# Shaping a nanobody to a clostridial transglycosylase

How does a binder grip a surface that mixes oily side chains with charged ones? Burying hydrocarbon releases water, but burying a charge is costly unless a partner is waiting. This site on a Clostridium transglycosylase poses that problem across helices, strands and loops.

The target sequence, possibly a single domain: MLIKHAVCDKCYEHFSVKKLESAVMEDDISVEKNYFVCPSCGKEYVVNYADTEFRQNINRIIAIGDKIAQLRAVIKGKKKVSGEEYVKRYNEFNSLLTEQRKLIDRNKAISQKYKEKYKEEK

The starting nanobody: QVQLQESGGGLVQAGGSLRLSCAASGTISYIIDTGWYRQAPGKERELVAGITRDGSTNYADSVKSRFTISRDNAKNTVYLQMNSLKPEDTAVYYCAATTYFAPDLDYWGQGTQVTVSS

In silico complex, binder last:
Amino acid sequence: MLIKHAVCDKCYEHFSVKKLESAVMEDDISVEKNYFVCPSCGKEYVVNYADTEFRQNINRIIAIGDKIAQLRAVIKGKKKVSGEEYVKRYNEFNSLLTEQRKLIDRNKAISQKYKEKYKEEK
Amino acid sequence: QVQLQESGGGLVQAGGSLRLSCAASGTISYIIDTGWYRQAPGKERELVAGITRDGSTNYADSVKSRFTISRDNAKNTVYLQMNSLKPEDTAVYYCAATTYFAPDLDYWGQGTQVTVSS
């Protein structure tokens, strides 16, 4: 369940959100709108827009997360390595963290761009 | 989508222990953070403990040193070990996760009741 209790700001209906709806945009089939609706008045609440870059970034973000998990064993001393290898792994760990944060921030910017482009009448 | 299911709640005497489980399914590779929250009757929901994808943990001051959050990646399950339980720990405990797909939105479980008797 995504939202236990929401109040529609148009019709004031109280509801819960169990899952997101997804729709491909008519003017650009590479862009998906992910949203939920008020069950009473049908007002849409956009969570994000995902284009091709957004989806590619998700894949890279996940791959980085898996690599970071592996490197953490070395960083926390669970796996003994040489001092030279430790420094190498530590630098790799920090580089990956930086890249992951940049990709997450990029996806927020992508979604915000489409939110401005597809801004709905209130 | 991510689905979360809590288990392990129940009735326990003060000073006792419980272990809560939060089993994740669906697109679990998208999960950034998982946390335990609780809500007592008439009170606001509060964060109890959180664990990040990289294994960092955090705790509310009220449960520090008594509760331990942990993760079993092979089972896709996050645990909350609750020791030295007090009547004020009585609440519905919820598991919640944040994802890379929608970082501003949390996925919630249905909750599990924990009742600590004096």

Numbering runs sequentially along each chain, rather than by an antibody scheme, and every mutation is in the binder. All structures and binding outcomes here are computed predictions, not measurements. Each mutant is built from the running best and compared with it.

## 1. A102F

A102F: keep or toss, as far as binding goes?

Prediction: Toss; binding worsens. In CDR3, A102 only grazes target V47 and N48. Phenylalanine could reach farther, yet the mutant has no dependable docked arrangement. Perhaps this design cannot accommodate the ring.

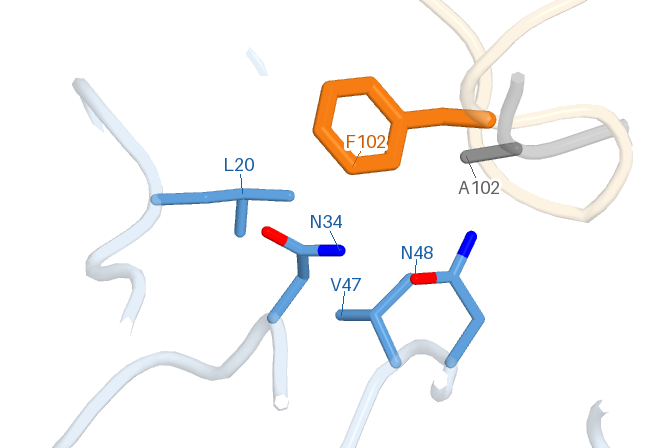
A102F beside target L20, N34, V47 and N48, with the old side chain gray, the new one orange and target residues blue. The close-ups each come from a single predicted structure, whose polar contacts are dashed; the text counts only contacts that most of the models share.

## 2. R53E

Is R53E bad news for binding?

Prediction: Yes, binding suffers. R53 in CDR2 forms a salt bridge with target D66. Glutamate probably turns attraction into repulsion, and the mutant cannot be placed reliably.

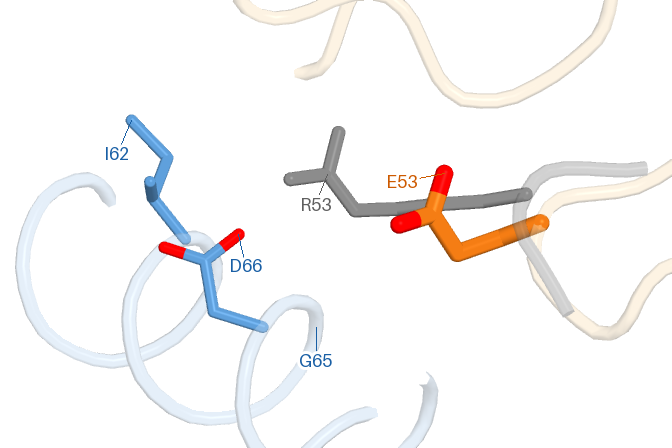
R53E laid onto the earlier pose, near target I62, G65 and D66.

## 3. D54N, S56P and A102F

Would you expect D54N, S56P and A102F together to destabilise the complex?

Prediction: No, the complex is likely stabilised. In CDR2, N54 gives up aspartate's salt bridge to target R72, retains a backbone hydrogen bond with it, and gains contact with target I68. P56 rests against R72, which serine only brushed. F102 now nestles among target L20, N34, V47 and N48.

Nearby, binder F101 trades target N34 for A50 and I58, while binder Y100 loses its hydrogen bond to target Q100. Since A102F alone fared worse, the CDR2 changes may let the ring settle, though their separate contributions are unknown. All three mutations enter the running best.

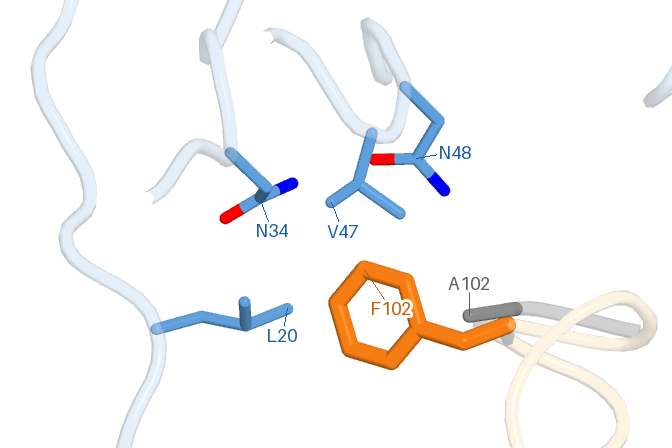
A102F with target L20, N34, V47 and N48.

## 4. P56L, F101G and F102G

With P56L, F101G and F102G, does the binder become less sticky?

Prediction: Yes, far less sticky. P56 lay against target R72, F101 covered target A50, F54 and I58, and F102 sat beside target V47. No credible pose remains. Glycines remove both rings and probably loosen CDR3, but P56L may share the blame.

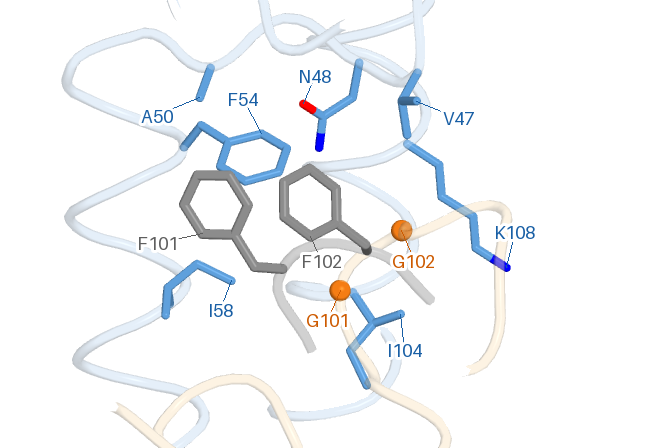
F101G and F102G laid onto the earlier pose, with target V47, N48, A50, F54 and I58.

## 5. Y30E, P103Y and Y107F

Would Y30E, P103Y and Y107F count as affinity maturation?

Prediction: No, affinity erodes sharply. Y30 in CDR1 leaned on target I58 and I62. In CDR3, P103 skimmed target K108 and Y107 met target L2. The mutant's placement is uncertain. A charge facing isoleucines, or the loss of proline's stiffness, could be responsible; this combination cannot tell us.

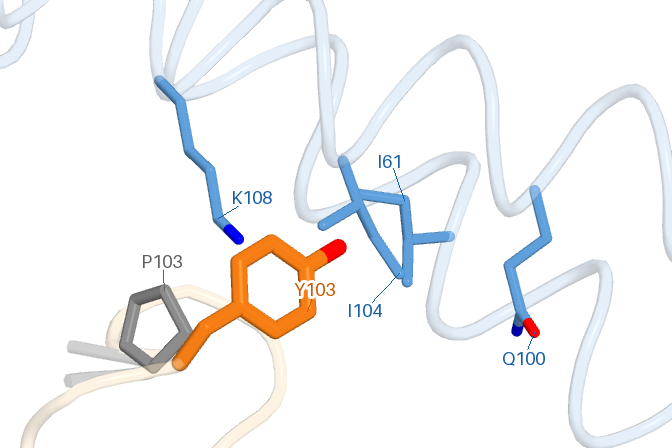
P103Y laid onto the earlier pose, near target I61, Q100, I104 and K108.

## 6. N54M

Does N54M make the binder bind better?

Prediction: No, it binds much worse. N54 touched target I68 and shared a backbone hydrogen bond with target R72. Methionine might seem a good neighbour for isoleucine, but no convincing complex emerges. A short polar residue, like asparagine or the original aspartate, may suit this loop better.

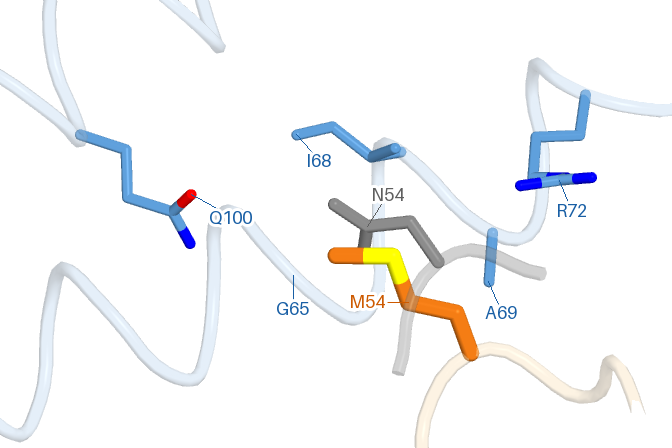
N54M with target G65, I68, A69, R72 and Q100.

## 7. P56S and F102V

P56S with F102V: keep or toss?

Prediction: Toss; binding worsens greatly. Serine replaces the proline lying against target R72, and valine probably falls short of spanning target L20, N34, V47 and N48 as the ring did. The docking becomes unreliable, and either loss could be the cause.

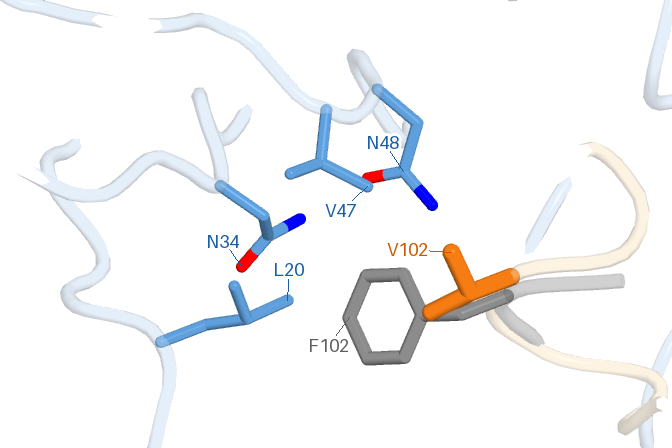
F102V with target L20, N34, V47 and N48.

## 8. F102N

Does F102N spell trouble for binding?

Prediction: Yes, binding suffers badly. This time position 102 changes alone, and the mutant finds no trustworthy fit. A small amide presumably cannot replace the broad nonpolar face that phenylalanine offers target L20 and V47, even with polar target N34 and N48 nearby.

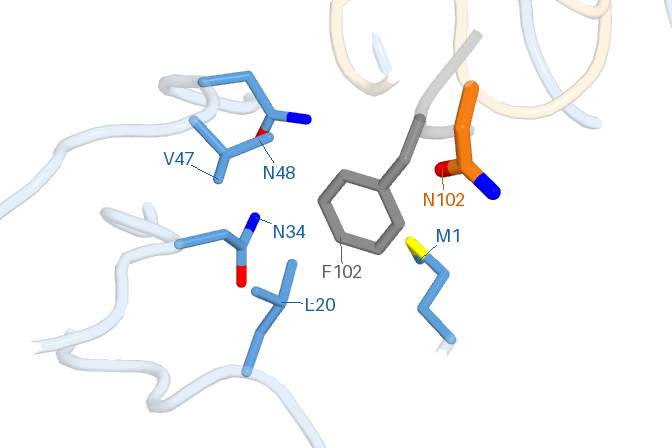
F102N with target M1, L20, N34, V47 and N48.

## 9. Y107F

Would you expect Y107F alone to destabilise the complex?

Prediction: No, the complex likely grows more stable. Y107 contacted target L2, whereas F107 lies against target M1 and I3. Dropping the hydroxyl plausibly suits this greasy end of the target chain. Y107F joins the running best, suggesting that its companions caused mutant 5's decline.

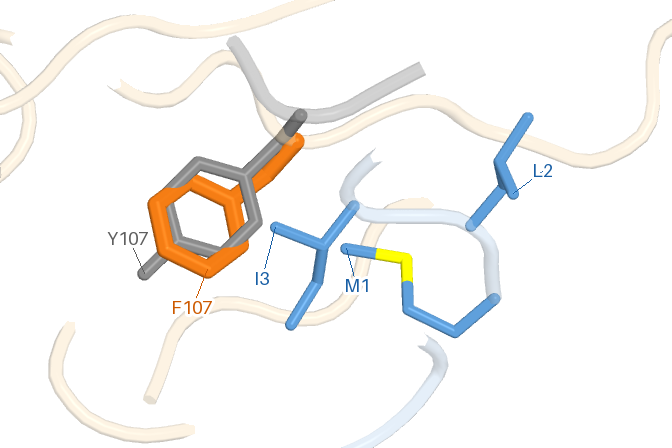
Y107F with target M1, L2 and I3.

## 10. F101R

Does F101R leave the binder less sticky?

Prediction: Yes, much less sticky. F101 pressed against target A50, F54 and I58 and made a backbone hydrogen bond with target N48. With arginine, the pose is in doubt. A charge that prefers water is probably a poor substitute for a ring on this nonpolar patch.

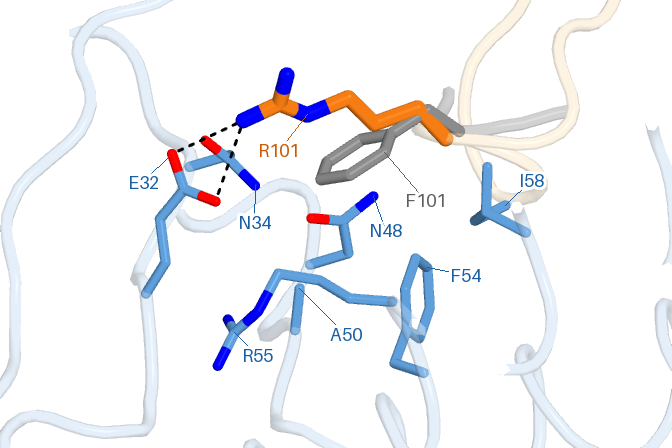
F101R with target E32, N34, N48, A50, F54, R55 and I58.

## 11. P103E

Is P103E an affinity-maturing change?

Prediction: No, it erodes affinity severely. P103 scarcely touched target K108, and although glutamate could in principle pair with lysine, no secure pose appears. So faint a contact does not explain the loss. Proline may instead hold CDR3 in shape.

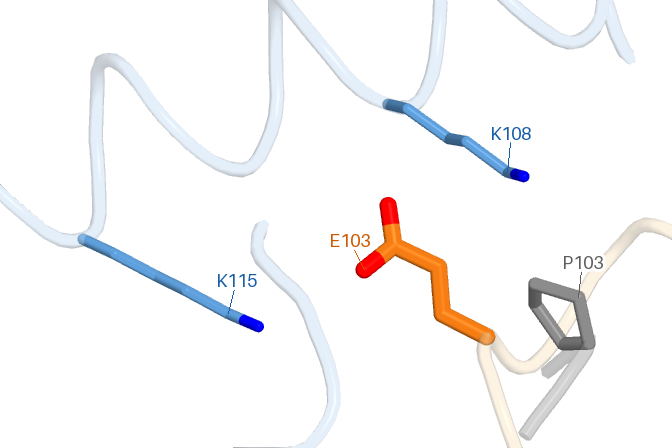
P103E with target K108 and K115.

## 12. L105M and F107L

Do L105M and F107L improve binding?

Prediction: No, binding is far worse. In CDR3, L105 fitted against target I3, L20 and V47, and F107 against target M1 and I3. Both replacements are hydrophobic, yet the mutant does not dock convincingly. Shape probably matters at one or both positions.

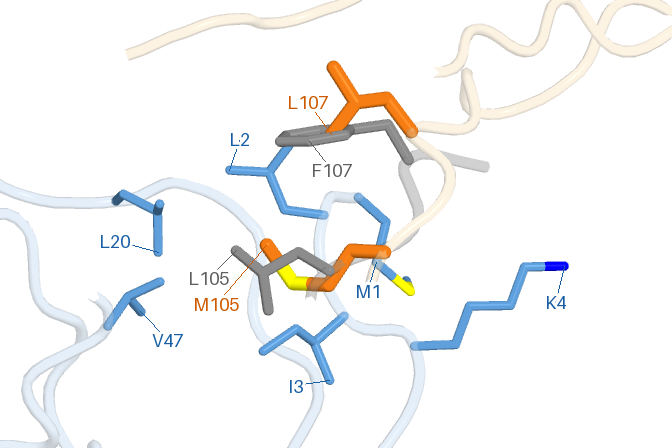
L105M and F107L with target M1, L2, I3, K4, L20 and V47.

## 13. R53F, G55T and P56L

R53F, G55T and P56L: keep or toss?

Prediction: Toss; binding falls steeply. Phenylalanine cannot make R53's salt bridge to target D66. G55 barely reached target R72, while P56 rested on it, and replacing both may reshape CDR2. With no reliable pose, we cannot apportion the damage.

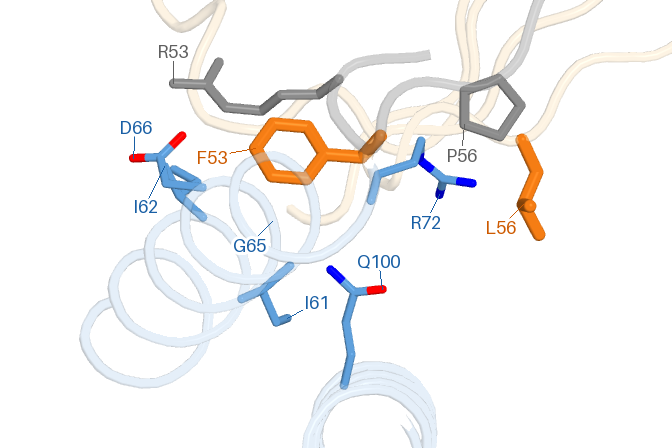
R53F and P56L with target I61, I62, G65, D66, R72 and Q100.

## 14. I32R and D106V

Are I32R and D106V bad news for binding?

Prediction: No, good news: binding rises. Position 32 in CDR1 has no consistent target contact before or after. In CDR3, D106 brushed target L2 and I3, and V106 brushes target M1 and L2. These contacts leave the gain unexplained, though removing a charge beside oily residues might help. Both mutations enter the running best, with neither individually credited.

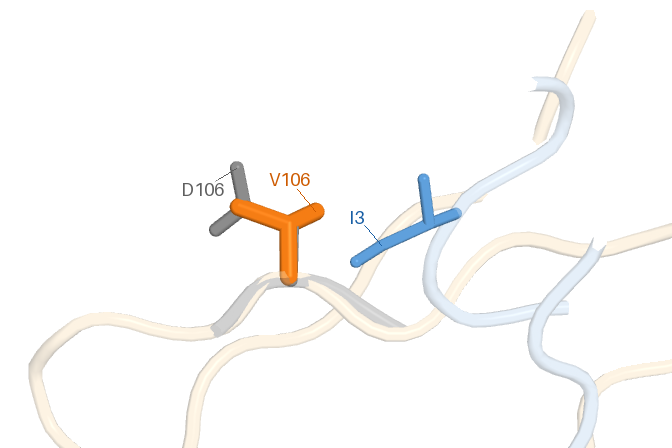
D106V with target I3.

## 15. Y100S and P103I

Would you expect Y100S and P103I to destabilise the complex?

Prediction: Yes, it is likely much less stable. Y100 in CDR3 spread across target I61, I62 and I104, while P103 by now had no steady contact. The mutant lacks a dependable pose. Serine probably leaves those isoleucines uncovered, and losing proline may also disturb the loop.

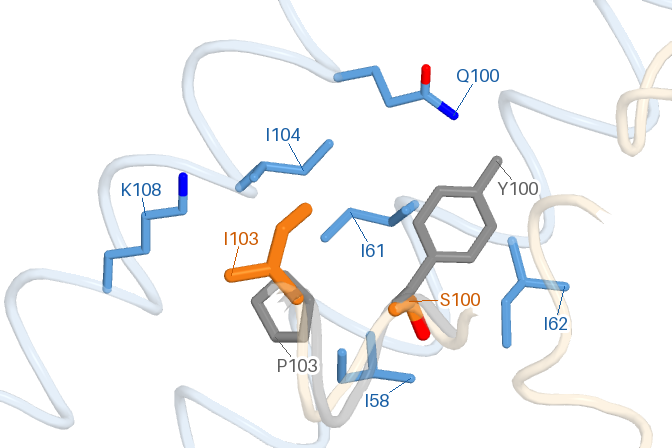
Y100S and P103I laid onto the earlier pose, with target I58, I61, I62, Q100, I104 and K108.

## 16. P56A and F102I

With P56A and F102I, is the binder less sticky?

Prediction: Yes, far less sticky. A56 only skims target R72, where proline sat snugly. I102 retains target V47 but loses the ring's contacts with L20, N34 and N48. Binder Q1 also lets go of target L20, and binder Y100 of target I104, suggesting that the loosening spreads beyond the two mutations.

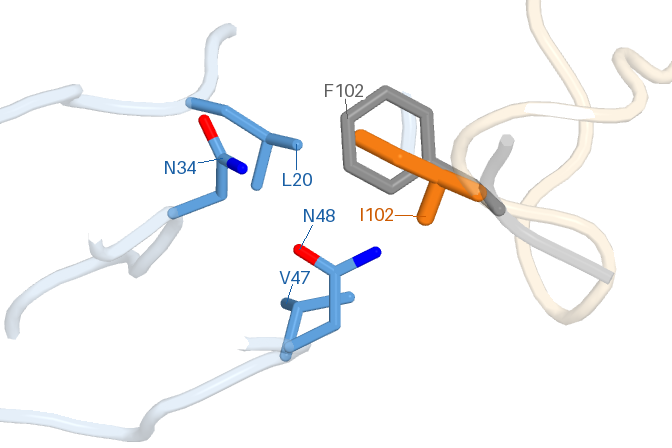
F102I with target L20, N34, V47 and N48.

## 17. S29W and F102Q

Would S29W and F102Q mature affinity?

Prediction: No, affinity drops sharply. In CDR1, W29 leans on target I62, which serine hardly reached. Of the ring's former partners, however, Q102 keeps only target L20. That loss probably outweighs the gain, consistent with F102N, though tryptophan's own effect is unknown.

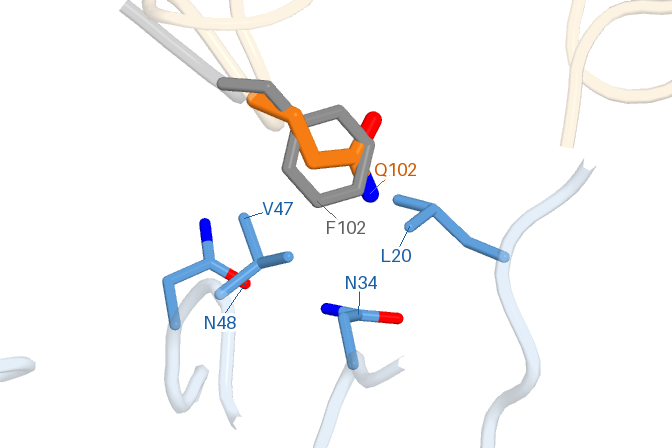
F102Q with target L20, N34, V47 and N48.

## What this target wants

The overall best is mutant 14, carrying I32R, D54N, S56P, A102F, D106V and Y107F. It is predicted to bind far better than the starting design, with moderate confidence in the modelled interface.

Its sequence: QVQLQESGGGLVQAGGSLRLSCAASGTISYIRDTGWYRQAPGKERELVAGITRNGPTNYADSVKSRFTISRDNAKNTVYLQMNSLKPEDTAVYYCAATTYFFPDLVFWGQGTQVTVSS

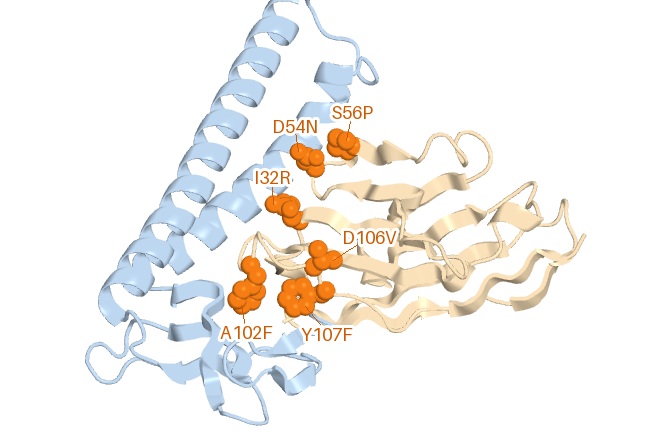
The final complex, with the target pale blue, the binder pale orange and side chains that differ from the start as orange spheres.

The predictions favor an aromatic, largely nonpolar CDR3. Binder Y100 covers target I61, I62 and I104; F101 covers target A50, F54 and I58; and F102 spans target L20, N34, V47 and N48. Leucine at 105 meets target L20 and V47, and phenylalanine is preferred to tyrosine at 107, by the target's N-terminus. Binder Y30 adds a ring against target I58 and I62, while framework Q1 and W108 hydrogen-bond to the backbone of target L20 and M1, respectively.

In CDR2, they favor a positive charge at 53 facing target D66, a short polar residue at 54 beside target I68, and proline at 56 against target R72. The ring at 102 appears to depend on this setting, since it is unfavorable without D54N and S56P.

The predictions argue against an acid at 53, methionine at 54, arginine at 101, and smaller or polar replacements for the established F102. Proline at 103 also seems worth preserving, although it hardly touches the target.